Swaps in a nanobody against a Caballeronia glutaredoxin family protein

Target sequence: MSQSPGAPFILYGRAWCHLCEDMRAELEPIAEQFGRAILWIDIDEDPALEARYDERVPVLMLAGVELCQYRLDANAVRAALDQG

Starting nanobody, the binder: QVQLQESGGGLVQAGGSLRLSCAASGSTSSFLVLTWYRQAPGKQREWVATMVGQSPTVYASSVEGRFTLSRDNAKNTVYLQMNSLKPEDTAVYYCNLQTVDGNYWGQGTQVTVSS

Co-folded model of the target and the binder:
């Protein structure tokens, strides 16, 4: 039995951000279980991203929908994955 | 504020190629996250590929090696090059763009691959 591959998680963050590192670490086993990649976006590489997300990272997105901010919400993540 | 227009769909024989375009118009300075999806009649929408920034593009396993995303920043256009097409690639293809200002969808372009 193979699972259909799905859209990657998009994780907005920045260097030197312990909350960002924590969210990524908590997300990795869930993403692996469901075969989903995690794509990292460093907000400091784009002035518009920095302006939008300064003081708001980390932010986790899946398929254009914000799932959680600051701390991983594993229930929200799993619920979003069960919808697909 | 941003409008997306897909184009390049059509009828092609199996083994053939098509290049889809997703052109953005309106007030946008860059593509942030661009995703192609497809939906065949009676089936759920399927993720095809995602491009973000300078990161390597990620492809669904069903299309990897056959489809390639590329971008022309001067034209604010992303292309999906589809090679070695199969009847199971038949679907309406949609582009989705997530920018700092919003999340935008095109209206779709039909791809039909005859056996």
């Amino acid at each position: 039995m193979s699972q259909s591959p799905g859209a990657p998680f998009i994780l907005y963050g920045r260097a030197w951000c312990h909350l960002c590192e924590d969210m990524r670490a908590e997300l990795e086993p869930i993403a692996e279980q469901f075969g989903r990649a995690i794509l990292w976006i460093d907000i400091d590489e784009d002035p518009a991203l920095e302006a939008r997300y300064d003081e708001r990272v980390p932010v986790l997105m899946l398929a254009g929908v914000e799932l959680c901010q600051y701390r991983l919400d594993a229930n929200a993540v799993r619920a979003a994955l069960d919808q697909g | 504020q941003v409008q997306l227009q897909e184009s390049g769909g059509g009828l092609v024989q199996a083994g053939g190629s098509l290049r889809l375009s997703c052109a953005a118009s309106g007030s946008t300075s860059s593509f942030l996250v661009l995703t192609w999806y497809r939906q065949a009649p009676g089936k759920q929408r399927e993720w095809v590929a995602t491009m973000v920034g300078q990161s390597p593009t990620v492809y669904a396993s069903s299309v990897e090696g056959r489809f390639t995303l590329s971008r022309d920043n001067a034209k604010n256009t992303v292309y999906l090059q589809m090679n070695s097409l199969k009847p199971e690639d038949t679907a309406v293809y949609y582009c989705n763009l997530q920018t700092v200002d919003g999340n935008y969808w095109g209206q779709g372009t039909q791809v039909t691959v005859s056996s």

The site spans the target's N-terminal loop (Gly6 to Pro8), strand residues Ile10, Tyr12, Leu39 and Ile41, and helix residues Ala48, Leu49 and Arg52. Numbering is sequential along each chain, not an antibody scheme. All structures and binding outcomes here are computed, not measured. Each candidate is made from the running best and compared with it.

1. T50V/S55G changes the binder's CDR2, where Thr50 rests on target Pro8 and Ser55 grazes target Trp40. Should this candidate bind worse than the starting design? Result: Yes, far worse by prediction. No reliable pose emerges. Both swaps remove a hydroxyl, but neither can be singled out.

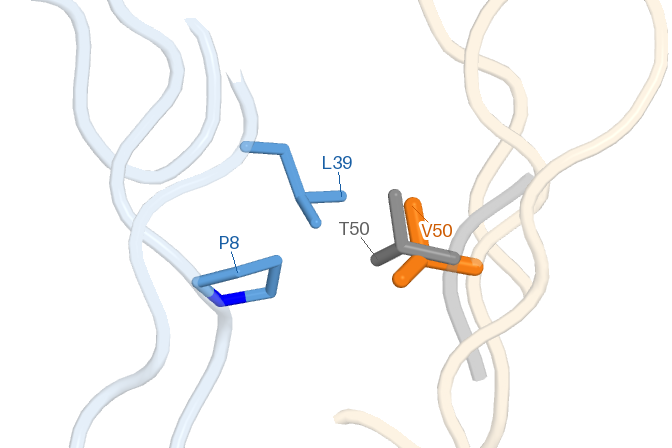
T50V overlaid on the earlier pose near target Pro8 and Leu39, with the old side chain gray, the new one orange and target residues blue. Here and below, any dashes link polar atoms that lie close in one sampled model; the text goes by what most predictions agree on, which may be fewer bonds.

2. G53R/T99D adds charges in CDR2 and CDR3, where neither old residue has a steady target contact. What happens to binding? Result: It probably improves, and this becomes the running best. Binder Arg53 brushes target Asp46, Asp99 makes no steady contact, and binder Gln54 gains a hydrogen bond to target Asp42's backbone. Charge attraction may help, though the swaps are not separated.

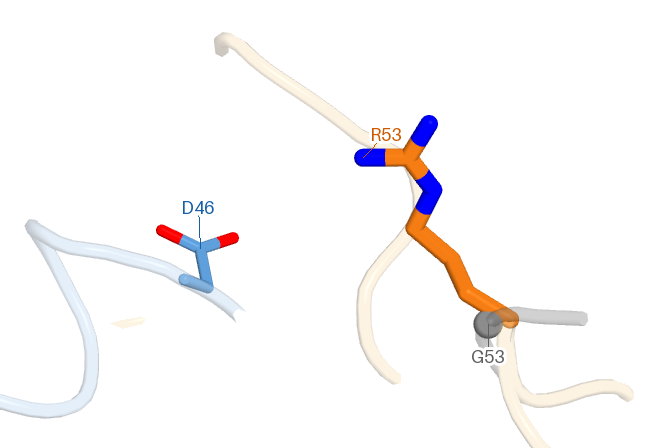
G53R with target Asp46.

3. Q54N/S55Y/P56M/V58Y rebuilds part of CDR2. Gln54 contacts target Ile41 and Asp42, Ser55 and Pro56 graze target Leu39, and Val58 lies against target Pro8 and Leu39. Would this disrupt binding? Result: Yes, severely, the prediction suggests. No dependable pose is found; three larger side chains may crowd the target's strand.

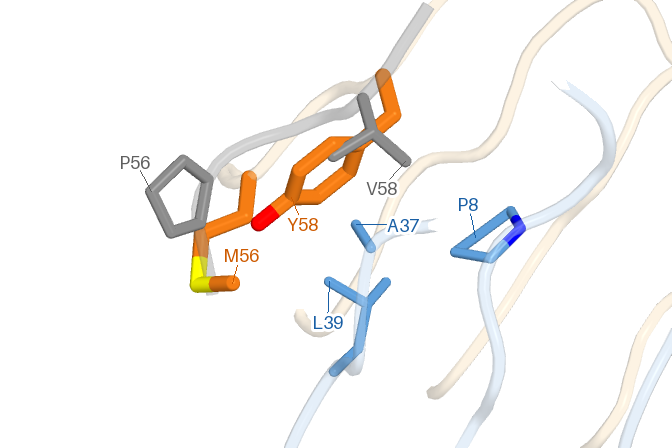
V58Y and P56M with target Pro8, Ala37 and Leu39.

4. T50W/Q54Y/Y59W/Q98W installs large aromatics. Thr50 meets target Pro8, Gln54 meets target Ile41 and Asp42, Tyr59 lacks steady contact, and Gln98 skims target Met61 and Gly64. Does this improve or worsen binding? Result: It is predicted to worsen it greatly. The complex has no convincing pose, perhaps because the rings lack room.

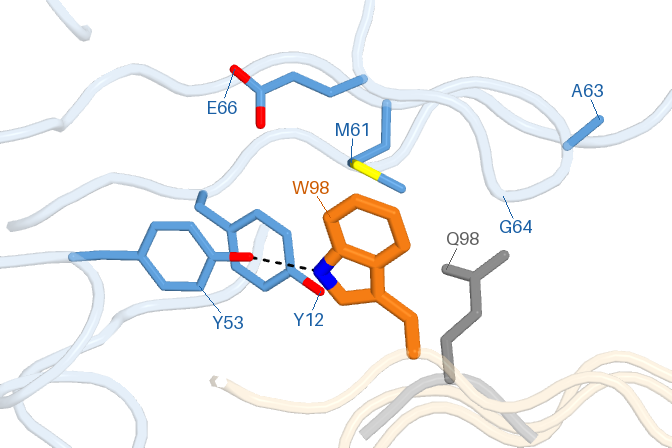
Q98W with target Tyr12, Tyr53, Met61 and Gly64.

5. T50W/Q98L replaces the threonine on target Pro8 and the glutamine near target Met61 and Gly64. How would you characterise the outcome? Result: Badly impaired binding is predicted, again without a reliable pose. Every candidate altering Thr50 has fared this way, suggesting a tight fit there, although it never changes alone.

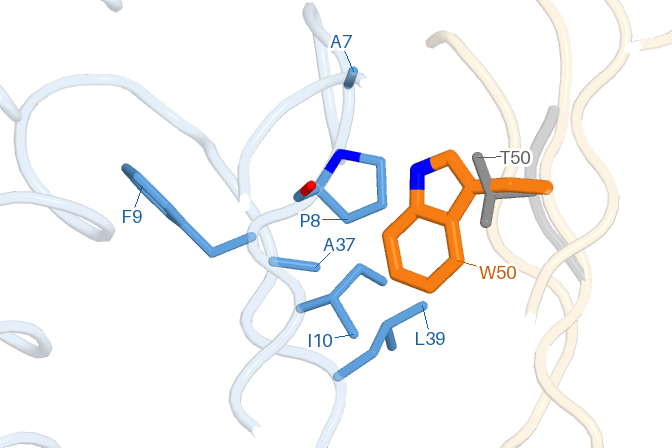
T50W overlaid on the earlier pose near target Pro8, Ile10 and Leu39.

6. Q54H replaces the glutamine that leans on target Ile41 and hydrogen-bonds to target Asp42's backbone. What follows for target engagement? Result: Probably no change, and the swap is not kept. Binder His54 hydrogen-bonds to target Glu45 instead, so one polar contact may substitute for another.

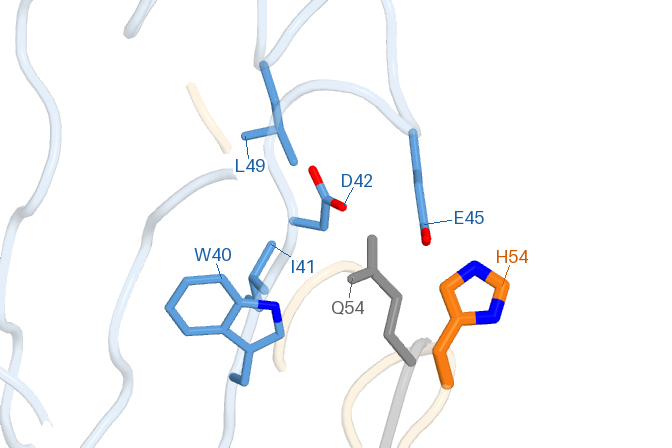
Q54H with target Ile41, Asp42 and Glu45.

7. V52M/R53K alters CDR2, where Val52 sits on target Leu39 and Arg53 brushes target Asp46. Should this bind worse than the running best? Result: Yes, it is expected to. Binder Met52 reaches target Leu39 and Ile41, while Lys53 still brushes target Asp46. The contacts show no loss to explain the decline.

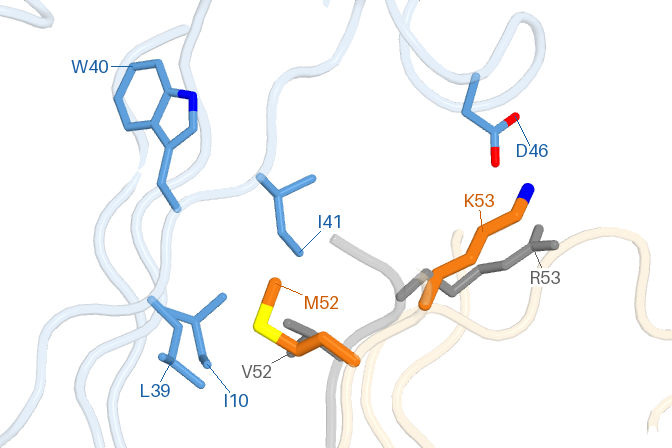
V52M and R53K with target Leu39, Ile41 and Asp46.

8. Y59N replaces a CDR2 tyrosine with no steady target contact. What happens to binding? Result: It probably deteriorates. Binder Asn59 only grazes target Ser4, which explains little; the ring may instead support the binder's own structure.

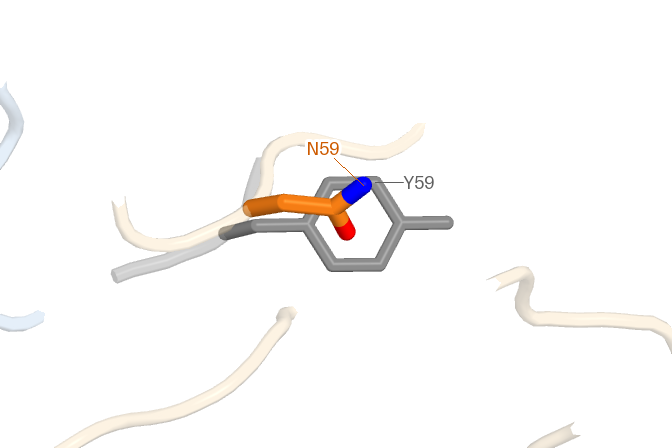
Y59N, with no target residue close enough to draw.

9. V52M alone lengthens the side chain resting on target Leu39. Would it disrupt binding? Result: Yes, binding is predicted to weaken. Binder Met52 touches target Ile41 as well as Leu39, yet this swap alone produces a decline. Flexible methionine may fit less well than a compact, branched side chain.

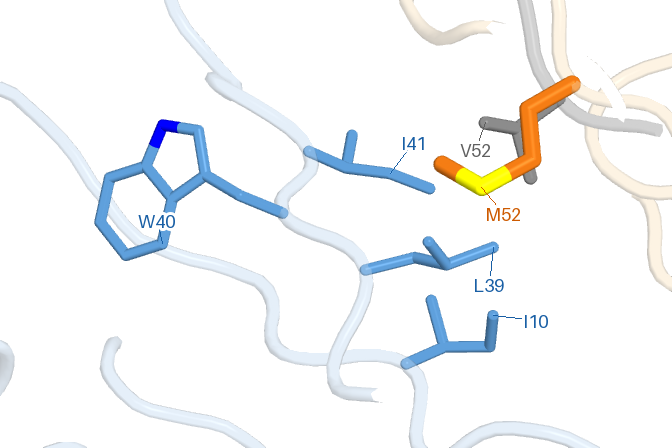
V52M with target Ile10, Leu39 and Ile41.

10. S30T/L32M/V52D/Y59K spans CDR1 and CDR2. Leu32 lies against target Tyr12 and Leu49, Val52 against target Leu39, and Ser30 and Tyr59 lack steady contacts. Does this improve or worsen binding? Result: The prediction is that it worsens it. Binder Met32 meets target Asp46 and Leu49, Thr30 grazes target Asp46, and Lys59 remains unengaged. Binder Asp52 puts a charge against the target's nonpolar Ile41, one plausible cost among several.

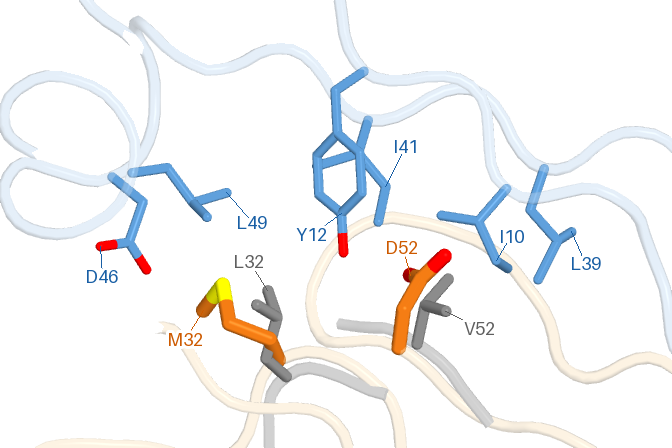
L32M and V52D with target Tyr12, Leu39, Ile41 and Leu49.

11. Q54N/T57K shortens the glutamine contacting target Ile41 and Asp42 and charges a CDR2 position with no steady contact. How does binding fare? Result: Essentially unchanged, by prediction, so the running best stands. Neither new residue holds onto the target, suggesting that the contacts of binder Gln54 are dispensable.

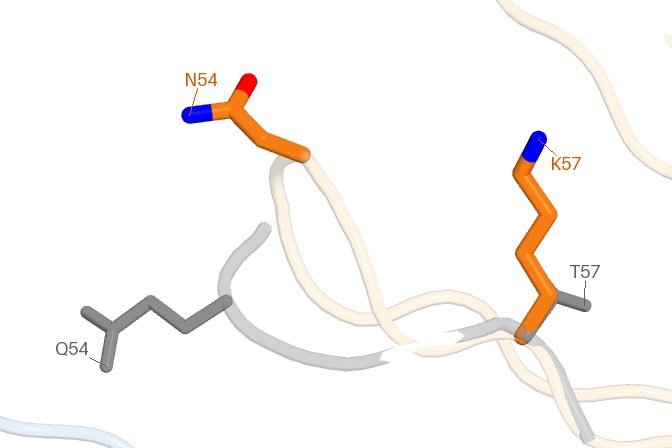
Q54N and T57K, with the old binder overlaid on the new pose and no target residue close enough to draw.

12. V52R/Q54M/Y59F/V100M replaces Val52 on target Leu39, Gln54 on target Ile41 and Asp42, the unengaged Tyr59, and CDR3's Val100 on target Ala48 and Leu49. What follows for engagement? Result: Probably far weaker engagement, with no trustworthy pose. Arginine facing a nonpolar strand is a suspect, but any of the swaps could contribute.

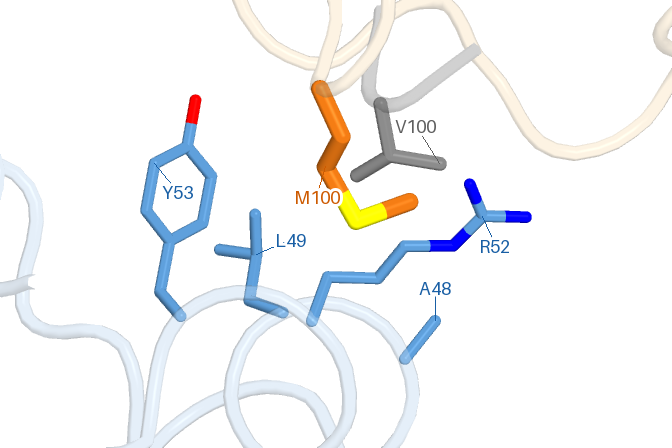
V100M with target Ala48, Leu49, Arg52 and Tyr53.

13. S30M enlarges a CDR1 residue with no steady target contact. Should this bind worse than the running best? Result: No, about the same is predicted, and it is not kept. Binder Met30 also finds no partner, probably explaining the tolerance. Elsewhere, binder Ser61 meets target Gln3.

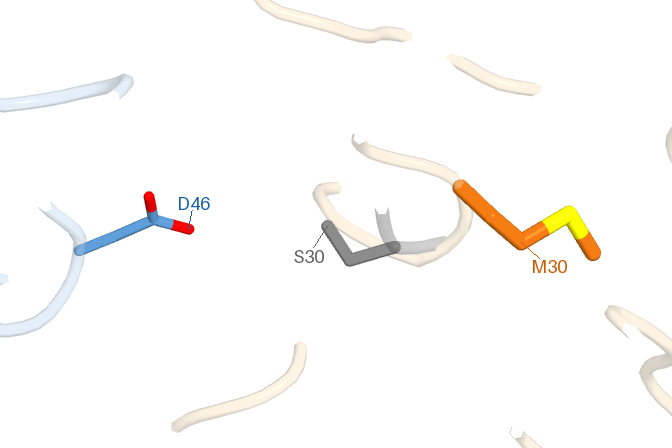
S30M with target Asp46.

14. L32D/V52I/S55G/P56E replaces Leu32 on target Tyr12 and Leu49, Val52 on target Leu39, and Ser55 and Pro56, which skim the same strand. What happens to binding? Result: It probably improves, giving a new running best. Binder Asp32 hydrogen-bonds to target Tyr12 and Tyr53, Ile52 covers target Leu39 and Ile41, Glu56 lies on target Leu39, and Gly55 has no steady contact. Binder Val100 trades target Ala48 and Leu49 for Tyr53, while binder Arg53 reaches target Leu49 and binder Gln98 bonds to target Gly64's backbone. A carboxylate suits tyrosine hydroxyls and isoleucine suits the nonpolar strand, but credit belongs to the set.

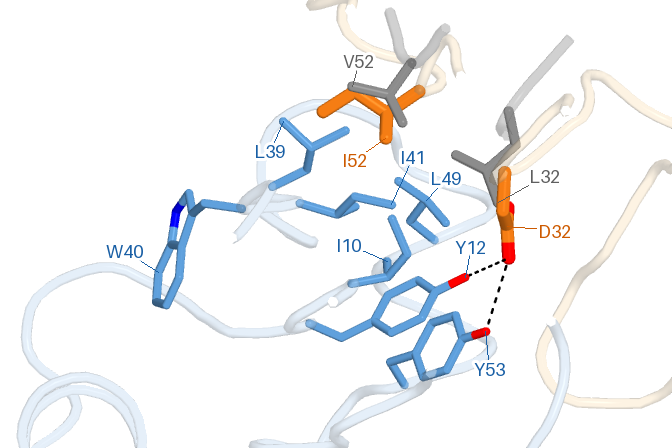
L32D and V52I with target Tyr12, Leu39, Ile41 and Tyr53.

15. N103A removes a CDR3 hydrogen bond to target Gly64's backbone. Would it disrupt binding? Result: No, it is predicted to enhance it, and the swap joins the running best. Binder Ala103 has no steady contact, while binder Ser61 gains a hydrogen bond to target Gln3. The contacts do not clearly explain the gain; perhaps the binder settles more easily.

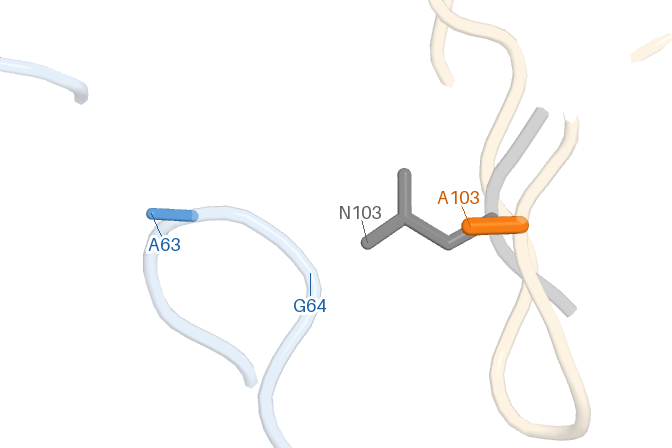
N103A with target Ala63 and Gly64.

16. T28I/Q54S/D101Y/A103S changes all three CDRs. Asp101 forms salt bridges with target Arg52 and Arg56, Gln54 touches target Ile41, and Thr28 and Ala103 lack steady contacts. Does this improve or worsen binding? Result: Neither; it looks neutral in the prediction and is not kept. Binder Tyr101 lies against target Tyr53 and Arg56 and hydrogen-bonds to the latter, possibly offsetting the lost salt bridges. The other new side chains find no partners.

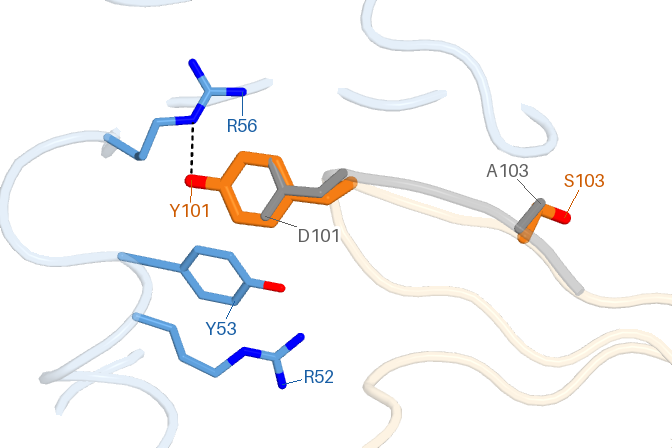
D101Y and A103S with target Arg52, Tyr53 and Arg56.

17. Q98E charges the CDR3 residue that rests on target Gly64 and hydrogen-bonds to its backbone. How would you characterise the outcome? Result: Unchanged predicted binding, so the running best stands. Binder Glu98 keeps that bond, which may explain the tolerance, though binder Ser61 loses its bond to target Gln3.

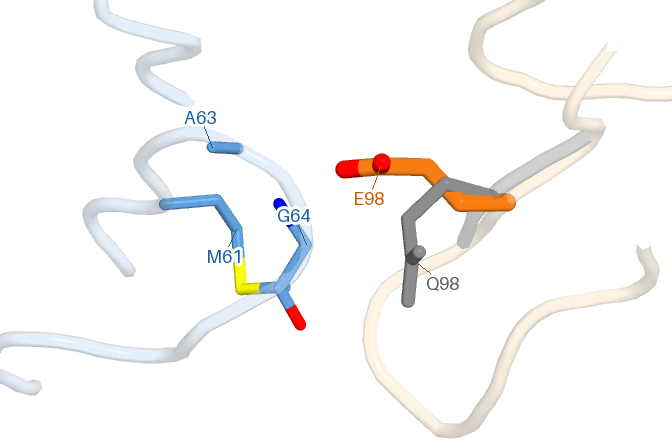
Q98E with target Met61, Ala63 and Gly64.

18. D32L/V58I replaces the aspartate bonded to target Tyr12 and Tyr53 and the valine against target Ser2, Gln3, Ala37 and Leu39. What follows for engagement? Result: Probably much weaker engagement. Binder Leu32 touches only target Leu49, and Val100 returns to target Ala48 and Leu49. Binder Ile58 gains target Ser4 and Pro8 but leaves Leu39. Losing both tyrosine hydrogen bonds is the likeliest cause, though V58I may contribute.

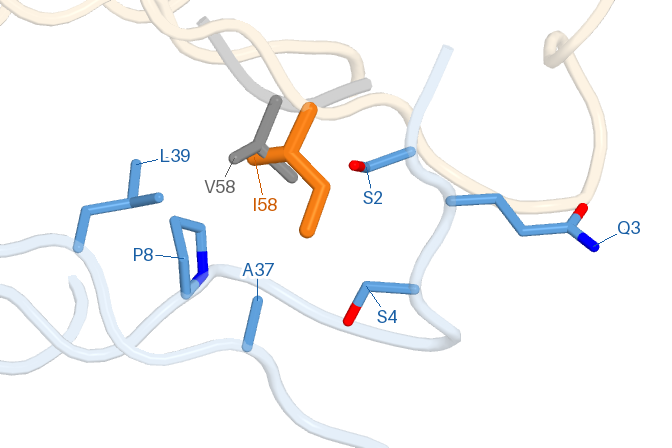
V58I with target Ser2, Gln3, Pro8, Ala37 and Leu39.

The overall best is candidate 15, carrying L32D/V52I/G53R/S55G/P56E/T99D/N103A. It has a confidently modelled interface and is predicted to bind far better than the starting design.

Final sequence: QVQLQESGGGLVQAGGSLRLSCAASGSTSSFDVLTWYRQAPGKQREWVATMIRQGETVYASSVEGRFTLSRDNAKNTVYLQMNSLKPEDTAVYYCNLQDVDGAYWGQGTQVTVSS

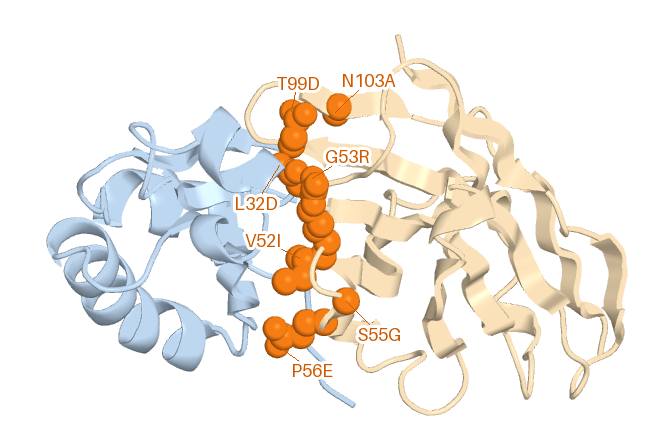
The final complex, target pale blue and binder pale orange, with side chains that differ from the start as orange spheres.

For this target, the predictions favor a nonpolar core with polar partners around it. Binder Val33 covers target Ile10, branched Ile52 covers target Leu39 and Ile41, and Trp47 and Thr50 meet target Pro8. Binder Val58, Tyr59 and Ser61 hold the target's N-terminal stretch.

The target's Tyr12 and Tyr53 appear to want a hydrogen-bond acceptor at binder position 32, with binder Val100 alongside. In the final model, binder Arg53 pairs with target Asp46, and binder Asp99 and Asp101 with target Arg52, the latter also reaching target Arg56. Binder position 98 accepts glutamine or glutamate against target Gly64, and alanine is favored over asparagine at binder position 103. Binder positions 30 and 54 look tolerant.

The predictions argue against methionine at binder position 52 and asparagine at 59, each tested alone. On evidence from combined swaps only, they also discourage altering Thr50, charging position 52, restoring Leu32 or crowding CDR2 with bulky side chains.